# Fitting an antibody to a charged and oily patch of uL23

How does an antibody grip a surface where oily and charged side chains lie close together? This site on large ribosomal subunit protein uL23, from the PVC group of bacteria, mixes aromatic rings and isoleucines with acids and bases. A binder must cover the nonpolar parts without stripping water from charges it cannot pair.

Target sequence: MKKDPYKVIENIVLTEKVVRMSERENKYVFRVHPRANKHDIKRAVEEIFGVTVLAVNTMRRKGKPKRERMINYGRTAAWKRAIVTLKEGEKIEIA

Starting antibody Fv: VH: EVKLEESGGGLVQPGGSMKLSCVASGFYYGISAINWVRQSPEKGLDWVAEIIFSENIEVTHYAESVKGRFTISRDDSKNSVYLQMNNLRPEDTGIYYCTPHRSYFEYWGQGTLVTVSA VL: DVVMTQTPLSLPVSLGDQASISCRSSQSLVYSDGYTYLHWFLQKPGQSPKLLIYKVSNRASGVPERFSGSGSGTDFTLKISRVEAEDLGVYFCSQHYRNSWTFGGGTKLEIK

Co-folded model of the target and the binder:
């Protein structure tokens, strides 16, 4: 099964820490499919955003507890976080 | 099933403005992209602009020939992408298609005709 | 920008013939990620373009095996082993890299 880059990269993570990382170190944090490996992520980011990726570091994240109307229904799906380092002089402009 | 529907084309004089709409449905969740591509007999197919978006991302790109004149934007409440075209020139004449992301543009809309003529 | 040149501009054929369409880029399309973003589309009369082949040689969903793509560097070819009536129309190649997306001028496949 070919890996659609738009299914590999699920979203960007935007926290104050991540925004500073982008400004200082040209690193970006993405939520990615848990089965995506570093090569899948590199290719997807390069294809979607037209940038050069130098490094990818991944970490698996467990889902959050589901809390619906005072009942805990287990957890949301596991996901993977990827820290992606771009080539110097290149950036992803985030609105 | 992915569906794309363009509208807003018509006749406009040089120097005028026009806004195209693309209503898009059936896209997979996560990051999505919509492109505008135009087609004319003189120039063939010609990429115009791209918007890449998700809940947290909105990134836009433009062909050099339209930078400063065209703006691509999005309205999530209407599942719509827009192309605002200002300072139109005769060479902007063509059928304007909206289409998904660059690598998997299997789904093109039917197109909307833009004619820029004195 | 990368210029894509297609030949021939018109290709008359009889049904059942083989057909071969050439696409040449003004610069190498070999990129550091190991992929070449060279694609082929068919536009049938009165319709929008539809993807046939992506990344040089991969057939899109529902595309018959009689379509094949090949090439590398600057020279690329689309072949149709046995032309059928449903294959008639205009064929376009395209490339993209970063924020550059450019198209060939098209090849009209038509009946002799």
């Amino acid at each position: 099964m070919k890996k659609d880059p738009y299914k590999v990269i699920e979203n960007i993570v935007l926290t104050e820490k991540v925004v500073r990382m982008s400004e200082r170190e040209n690193k970006y944090v993405f939520r990615v499919h848990p089965r995506a490996n570093k090569h899948d992520i590199k290719r997807a980011v390069e294809e979607i955003f037209g940038v050069t990726v130098l490094a990818v570091n991944t970490m698996r994240r467990k889902g959050k507890p589901k809390r619906e109307r005072m009942i805990n229904y287990g957890r949301t799906a596991a996901w993977k976080r990827a820290i992606v380092t771009l080539k110097e002089g290149e950036k992803i402009e985030i609105a | 099933e992915v569906k794309l529907e363009e509208s807003g084309g018509g006749l406009v004089q040089p120097g005028g403005s026009m806004k195209l709409s693309c209503v898009a449905s059936g896209f997979y969740y996560g990051i999505s992209a919509i492109n505008w591509v135009r087609q004319s007999p003189e120039k063939g197919l010609d990429w115009v602009a791209e918007i890449i978006f998700s809940e947290n991302i909105e990134v836009t790109h433009y062909a050099e020939s339209v930078k400063g004149r065209f703006t691509i934007s999005r309205d999530d409440s209407k599942n719509s992408v827009y192309l605002q075209m200002n300072n139109l020139r005769p060479e902007d004449t063509g059928i304007y298609y909206c289409t998904p992301h660059r690598s998997y543009f299997e789904y093109w809309g039917q197109g909307t005709l833009v004619t820029v003529s004195a | 920008d990368v210029v894509m040149t297609q030949t021939p501009l018109s290709l008359p054929v009889s049904l059942g013939d083989q057909a071969s369409i050439s696409c040449r880029s003004s610069q190498s399309l070999v990129y550091s990620d190991g992929y070449t973003y060279l694609h082929w589309f068919l536009q049938k009369p009165g319709q929008s373009p539809k993807l046939l082949i992506y990344k040089v040689s991969n057939r899109a969903s529902g595309v018959p095996e009689r379509f094949s793509g090949s090439g590398s560097g600057t020279d690329f070819t689309l072949k149709i082993s046995r032309v059928e009536a449903e294959d008639l129309g205009v064929y376009f190649c395209s490339q993209h890299y970063r924020n550059s997306w450019t198209f060939g001028g098209g090849t009209k496949l038509e009946i002799k």

The prefixes H: and L: mark the antibody's heavy and light chains, and unprefixed residues belong to the target. Numbering is sequential along each chain. However plausible they look, all structures and binding effects here are computed, not measured. Each mutant is compared with the baseline, the best design so far.

## 1. L:Tyr37 to Leu

Q: What happens when CDR-L1 trades a ring for a branched chain, L:Tyr37 to Leu?

A: Predicted affinity rises, and this mutant becomes the baseline. Leucine rests against Glu47 as tyrosine did, while L:Asp33 gains packing and a hydrogen bond with His39. The smaller side chain may let the loop settle differently against the target helix.

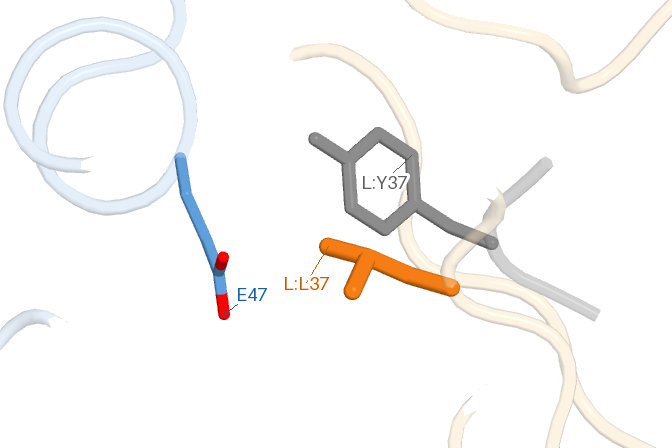
L:Tyr37 to Leu beside Glu47, with the old side chain gray, the new one orange and the target blue. Throughout, dashed lines are the polar contacts of just the one model drawn; the discussion ignores those that don't recur across predictions.

## 2. H:Ile52 to Tyr and H:Glu58 to Tyr

Q: How does CDR-H2 respond to H:Ile52 to Tyr together with H:Glu58 to Tyr?

A: The pair is predicted to be severely damaging and is dropped. In the baseline, H:Ile52 lies against Ile48, and H:Glu58 grazes Glu93 and Ala95. The mutant cannot be placed reliably on the target. Crowding by the rings is plausible, but neither mutation can be blamed alone.

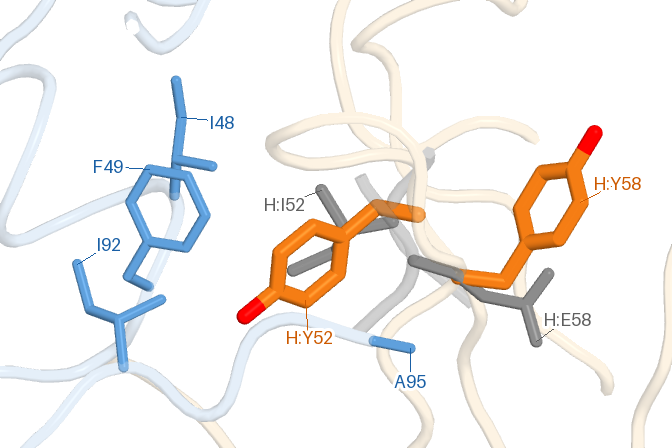
H:Ile52 to Tyr and H:Glu58 to Tyr, laid onto the earlier pose near Ile48, Phe49, Ile92 and Ala95.

## 3. H:Ile52 to Leu

Q: Does moving a methyl branch, H:Ile52 to Leu, matter?

A: It is predicted to be tolerated, with no clear gain, so the baseline stays. Leucine keeps Ile48 and also reaches Phe49. Elsewhere, L:Ser32 hydrogen-bonds to Glu46 and L:Lys55 forms a salt bridge with Glu47, but L:Asp33 loses its bond to His39 and approaches the like-charged Glu46. These changes may cancel.

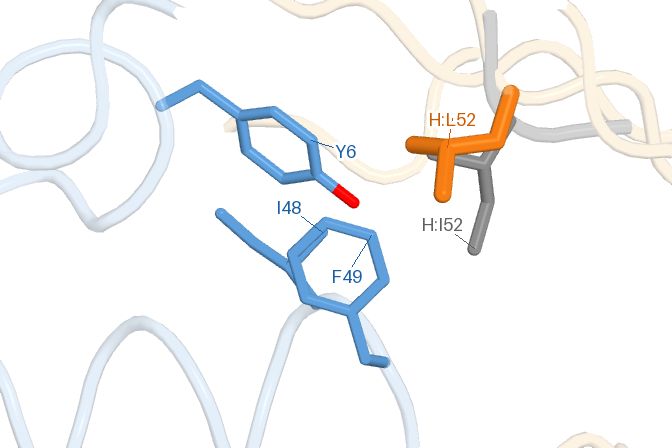
H:Ile52 to Leu among Tyr6, Ile48 and Phe49.

## 4. H:Ser54 to Gly and H:Arg102 to Lys

Q: What follows from H:Ser54 to Gly in CDR-H2 plus H:Arg102 to Lys in CDR-H3?

A: The mutant is predicted to bind better, and both mutations are kept. The local contacts do not explain it: glycine gives up serine's hydrogen bond to Asn11, and lysine only brushes Tyr6, where arginine packed. A new salt bridge from L:Lys55 to Glu47 may contribute, though it also appears in mutant 3 without a net gain.

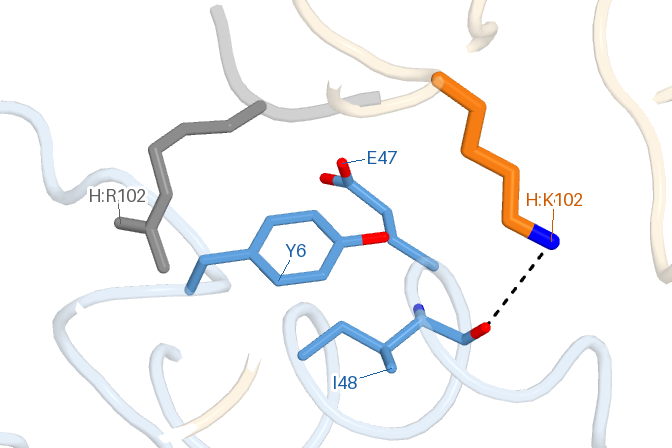
H:Arg102 to Lys near Tyr6, Glu47 and Ile48, with the old binder laid onto the new pose.

## 5. H:Glu58 to Asp

Q: What if a CDR-H2 acid is shortened by one carbon, H:Glu58 to Asp?

A: Predicted affinity falls sharply, and the baseline stands. Glutamate only skims Glu93 and Ala95, yet with aspartate no dependable binding arrangement emerges. Such light contacts do not account for the loss, which may instead involve the loop's shape.

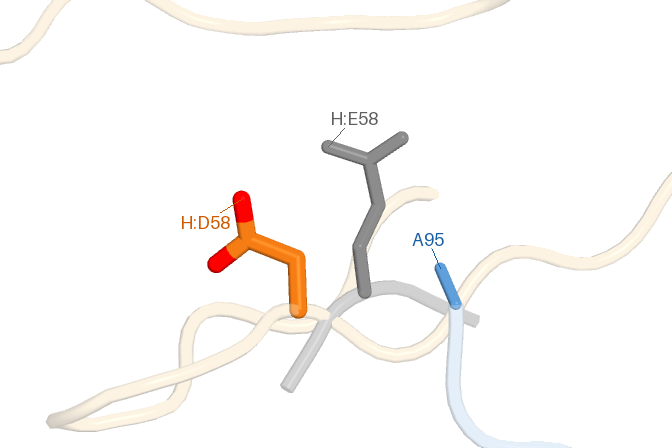
H:Glu58 to Asp beside Ala95.

## 6. L:Asn99 to Arg

Q: What does a long, positive side chain do in CDR-L3, with L:Asn99 to Arg?

A: The predicted effect is about neutral, and asparagine stays. Where asparagine lightly touches Phe49 and Gly50, arginine hydrogen-bonds to the Phe49 backbone and leans on Gly50. The cost of ordering and partly dehydrating a flexible, charged chain may offset these contacts.

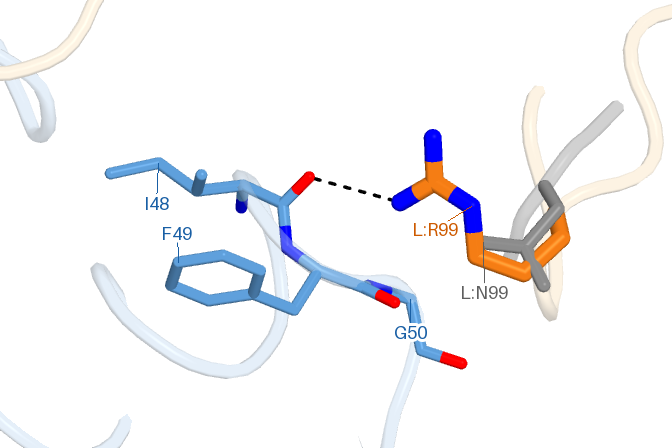
L:Asn99 to Arg near Ile48, Phe49 and Gly50.

## 7. H:Ile57 to Pro

Q: How does a different nonpolar residue fare in CDR-H2, with H:Ile57 to Pro?

A: This mutant is predicted to bind far worse and is set aside. Isoleucine sits against the Phe49 ring, whereas the proline mutant yields no trustworthy complex. Proline has less reach, restricts the backbone and lacks an amide hydrogen, so it could disturb both packing and loop shape.

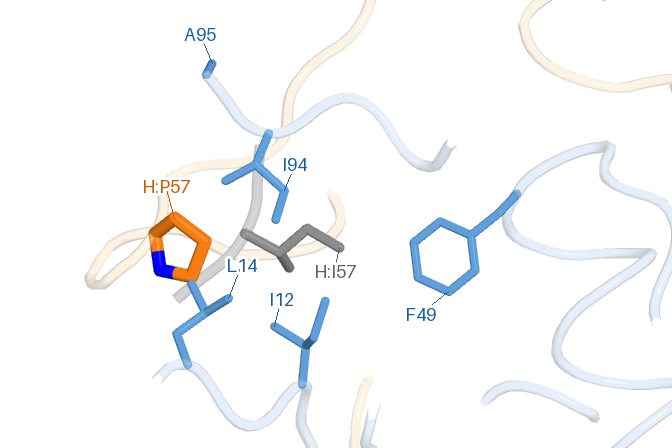
H:Ile57 to Pro among Ile12, Leu14, Phe49, Ile94 and Ala95.

## 8. H:Glu58 to Asp and L:Asn99 to Arg

Q: What comes of combining H:Glu58 to Asp with L:Asn99 to Arg?

A: The predicted effect is negative, and neither is kept. H:Asp58 makes a backbone-to-backbone hydrogen bond with Ala95, and L:Arg99 rests on Gly50. However, H:Asn56 leaves Leu14, H:Ile57 leaves Phe49, and the L:Lys55 salt bridge with Glu47 breaks. The single mutants point to aspartate as the likelier cause.

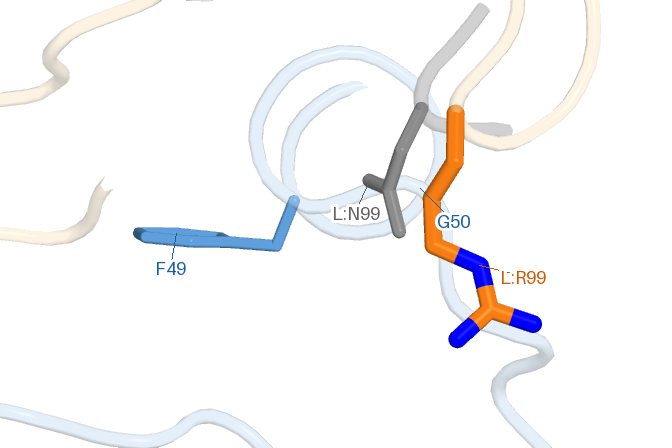
L:Asn99 to Arg beside Phe49 and Gly50.

## 9. H:Glu55 to Asp

Q: What happens when another CDR-H2 acid is shortened, H:Glu55 to Asp?

A: The mutation is predicted to be advantageous and joins the baseline. Glutamate hardly meets Asn11, but aspartate hydrogen-bonds to it, probably because the shorter chain places its carboxylate better for the amide. H:Ile31 also gains a backbone-to-backbone bond with Glu10, and L:Tyr35 a hydrogen bond to Glu47.

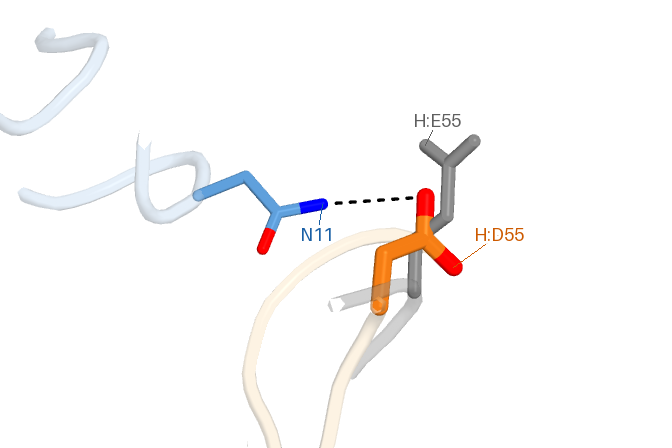
H:Glu55 to Asp beside Asn11.

## 10. L:Tyr35 to Asn

Q: How does a small amide compare with a phenol in CDR-L1, with L:Tyr35 to Asn?

A: Predicted affinity falls, so tyrosine remains. Asparagine preserves the packing against Arg43 and the hydrogen bond to Glu47, but no longer packs against Glu47. H:Lys102 also loses its contact with Lys7. The ring's broad surface seems to offer something beyond the hydrogen bond.

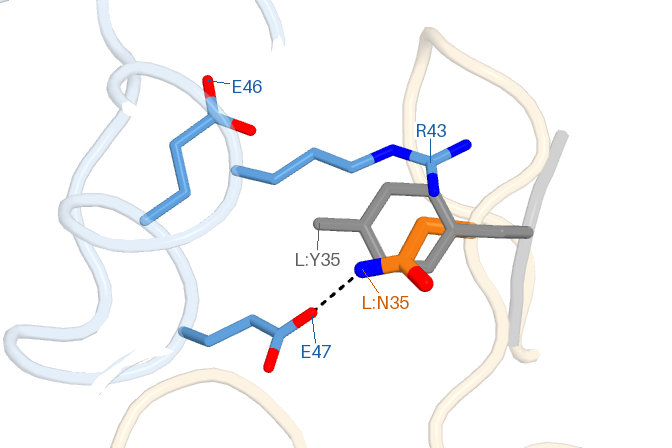
L:Tyr35 to Asn near Arg43, Glu46 and Glu47.

## 11. H:Lys102 to Gln

Q: What is the effect of removing a CDR-H3 charge, H:Lys102 to Gln?

A: The predicted effect is positive, and glutamine is carried forward. Lysine lies against Tyr6 and Lys7, while glutamine keeps only Tyr6. H:Tyr29 now packs against both and hydrogen-bonds to Asp4, although the bonds from H:Ile31 to Glu10 and L:Tyr35 to Glu47 disappear. A neutral residue may ease repulsion near Lys7 and leave room for the tyrosine.

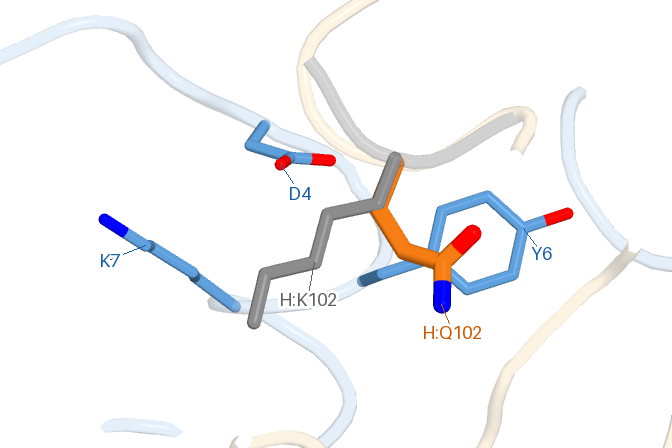
H:Lys102 to Gln near Asp4, Tyr6 and Lys7.

## 12. H:Tyr29 to Ser and H:His101 to Gly

Q: What if CDR-H1 and CDR-H3 take smaller residues, H:Tyr29 to Ser and H:His101 to Gly?

A: Predicted affinity falls steeply, and the baseline holds. Serine bonds to the Tyr6 backbone but lacks tyrosine's packing and its bond to Asp4. Glycine scarcely reaches Tyr6, which histidine both covered and hydrogen-bonded. H:Ser103 and H:Tyr104 also lose contacts with Asp4 and Pro5, though H:Val59 gains Phe49. Uncovering the Tyr6 region probably explains the loss, but each mutation's share is unknown.

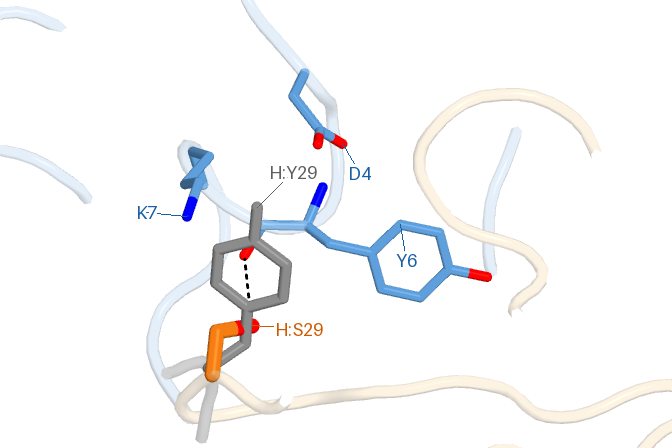
H:Tyr29 to Ser near Asp4, Tyr6 and Lys7.

## 13. H:Gly54 to Ser and L:Tyr35 to Asn

Q: How does the reversion H:Gly54 to Ser behave alongside L:Tyr35 to Asn?

A: Predicted affinity is about unchanged, and neither is adopted. Serine regains its bond to Asn11, and nearby heavy-chain residues pick up contacts with Glu10, Ile12 and Ile94. Asparagine keeps Arg43 and swaps packing against Glu47 for a hydrogen bond. Heavy-chain gains may balance the missing ring, although the baseline has changed since mutant 10.

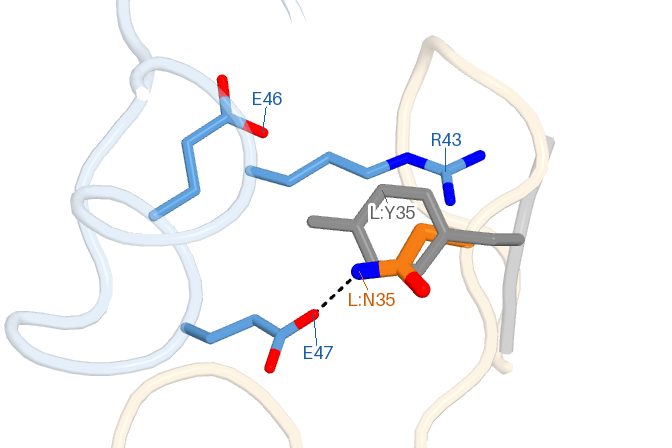
L:Tyr35 to Asn with Arg43, Glu46 and Glu47.

## 14. H:Glu58 to Asp

Q: With H:Asp55 and H:Gln102 now present, what does H:Glu58 to Asp do?

A: It is again predicted to be very damaging and is rejected. A faint touch on Ala95 becomes a backbone-to-backbone hydrogen bond, while L:Asn99 loses its bond to the Gly50 backbone. That exchange hardly explains so large an effect.

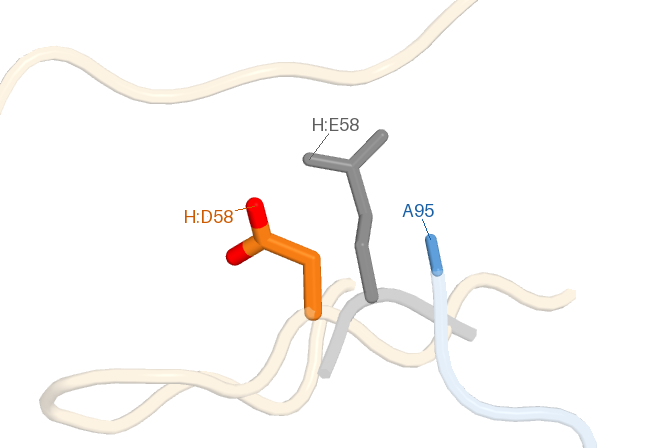
H:Glu58 to Asp next to Ala95.

## 15. H:Ser103 to Arg and L:Leu37 to Glu

Q: What do new charges bring, with H:Ser103 to Arg in CDR-H3 and L:Leu37 to Glu in CDR-L1?

A: The pair is predicted to be tolerated without benefit, so the baseline stays. Arginine retains serine's bond to Asp4, which uses the binder's backbone. Glutamate replaces leucine's packing with a like charge near Glu47. H:Tyr104 shifts from Pro5 and Glu47 to Asp4, and H:His101 meets Glu47 as L:Tyr35 leaves it. This rearrangement may absorb the expected repulsion.

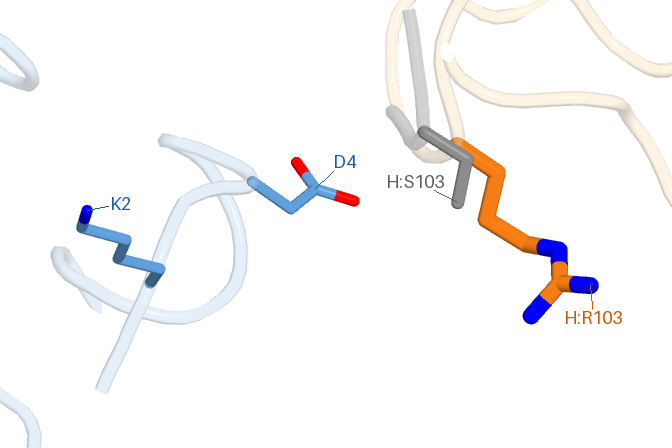
H:Ser103 to Arg near Lys2 and Asp4.

## What this target wants

The best design is mutant 11, predicted to bind far better than the start. Its net mutations are L:Tyr37 to Leu, H:Ser54 to Gly, H:Glu55 to Asp and H:Arg102 to Gln.

Final sequence: VH: EVKLEESGGGLVQPGGSMKLSCVASGFYYGISAINWVRQSPEKGLDWVAEIIFGDNIEVTHYAESVKGRFTISRDDSKNSVYLQMNNLRPEDTGIYYCTPHQSYFEYWGQGTLVTVSA VL: DVVMTQTPLSLPVSLGDQASISCRSSQSLVYSDGYTLLHWFLQKPGQSPKLLIYKVSNRASGVPERFSGSGSGTDFTLKISRVEAEDLGVYFCSQHYRNSWTFGGGTKLEIK

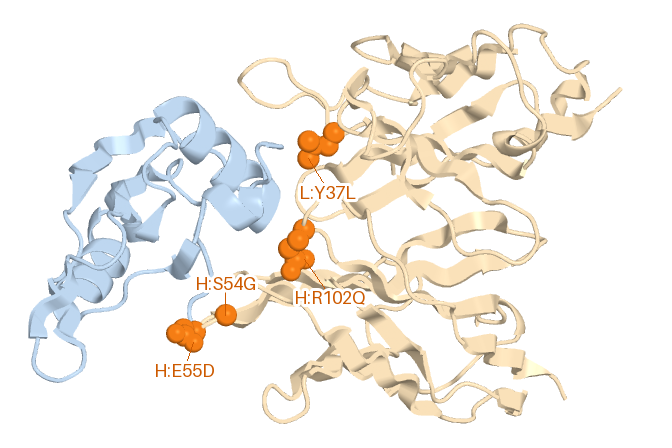
The final complex, with the target pale blue, the binder pale orange and side chains that differ from the start as orange spheres.

The predictions favor surrounding Tyr6 with rings at H:Tyr29 and H:His101, nonpolar support from H:Ile31 and H:Ala33, and neutral H:Gln102 in place of lysine. Next door, H:Ser103 and H:Tyr104 hold Asp4 and Pro5. Ile48 and Phe49 are suited by branched aliphatic chains: isoleucine or leucine at H:52 and isoleucine at H:57. At H:55 the shorter acid is preferred, although its bond to Asn11 is not among the final model's main contacts.

Along the charged helix, the predictions favor L:Tyr35 across Arg43 and Glu47, with compact L:Leu37 beside it. Modelled salt bridges join L:Asp33 to Arg43, L:Lys55 to Glu47 and L:Arg98 to Glu90.

They disfavor proline at H:57, paired tyrosines at H:52 and H:58, and removing the H:29 and H:101 rings together. They also favor keeping H:Glu58: despite its faint contact with the target, every mutant that replaces it is predicted to bind worse.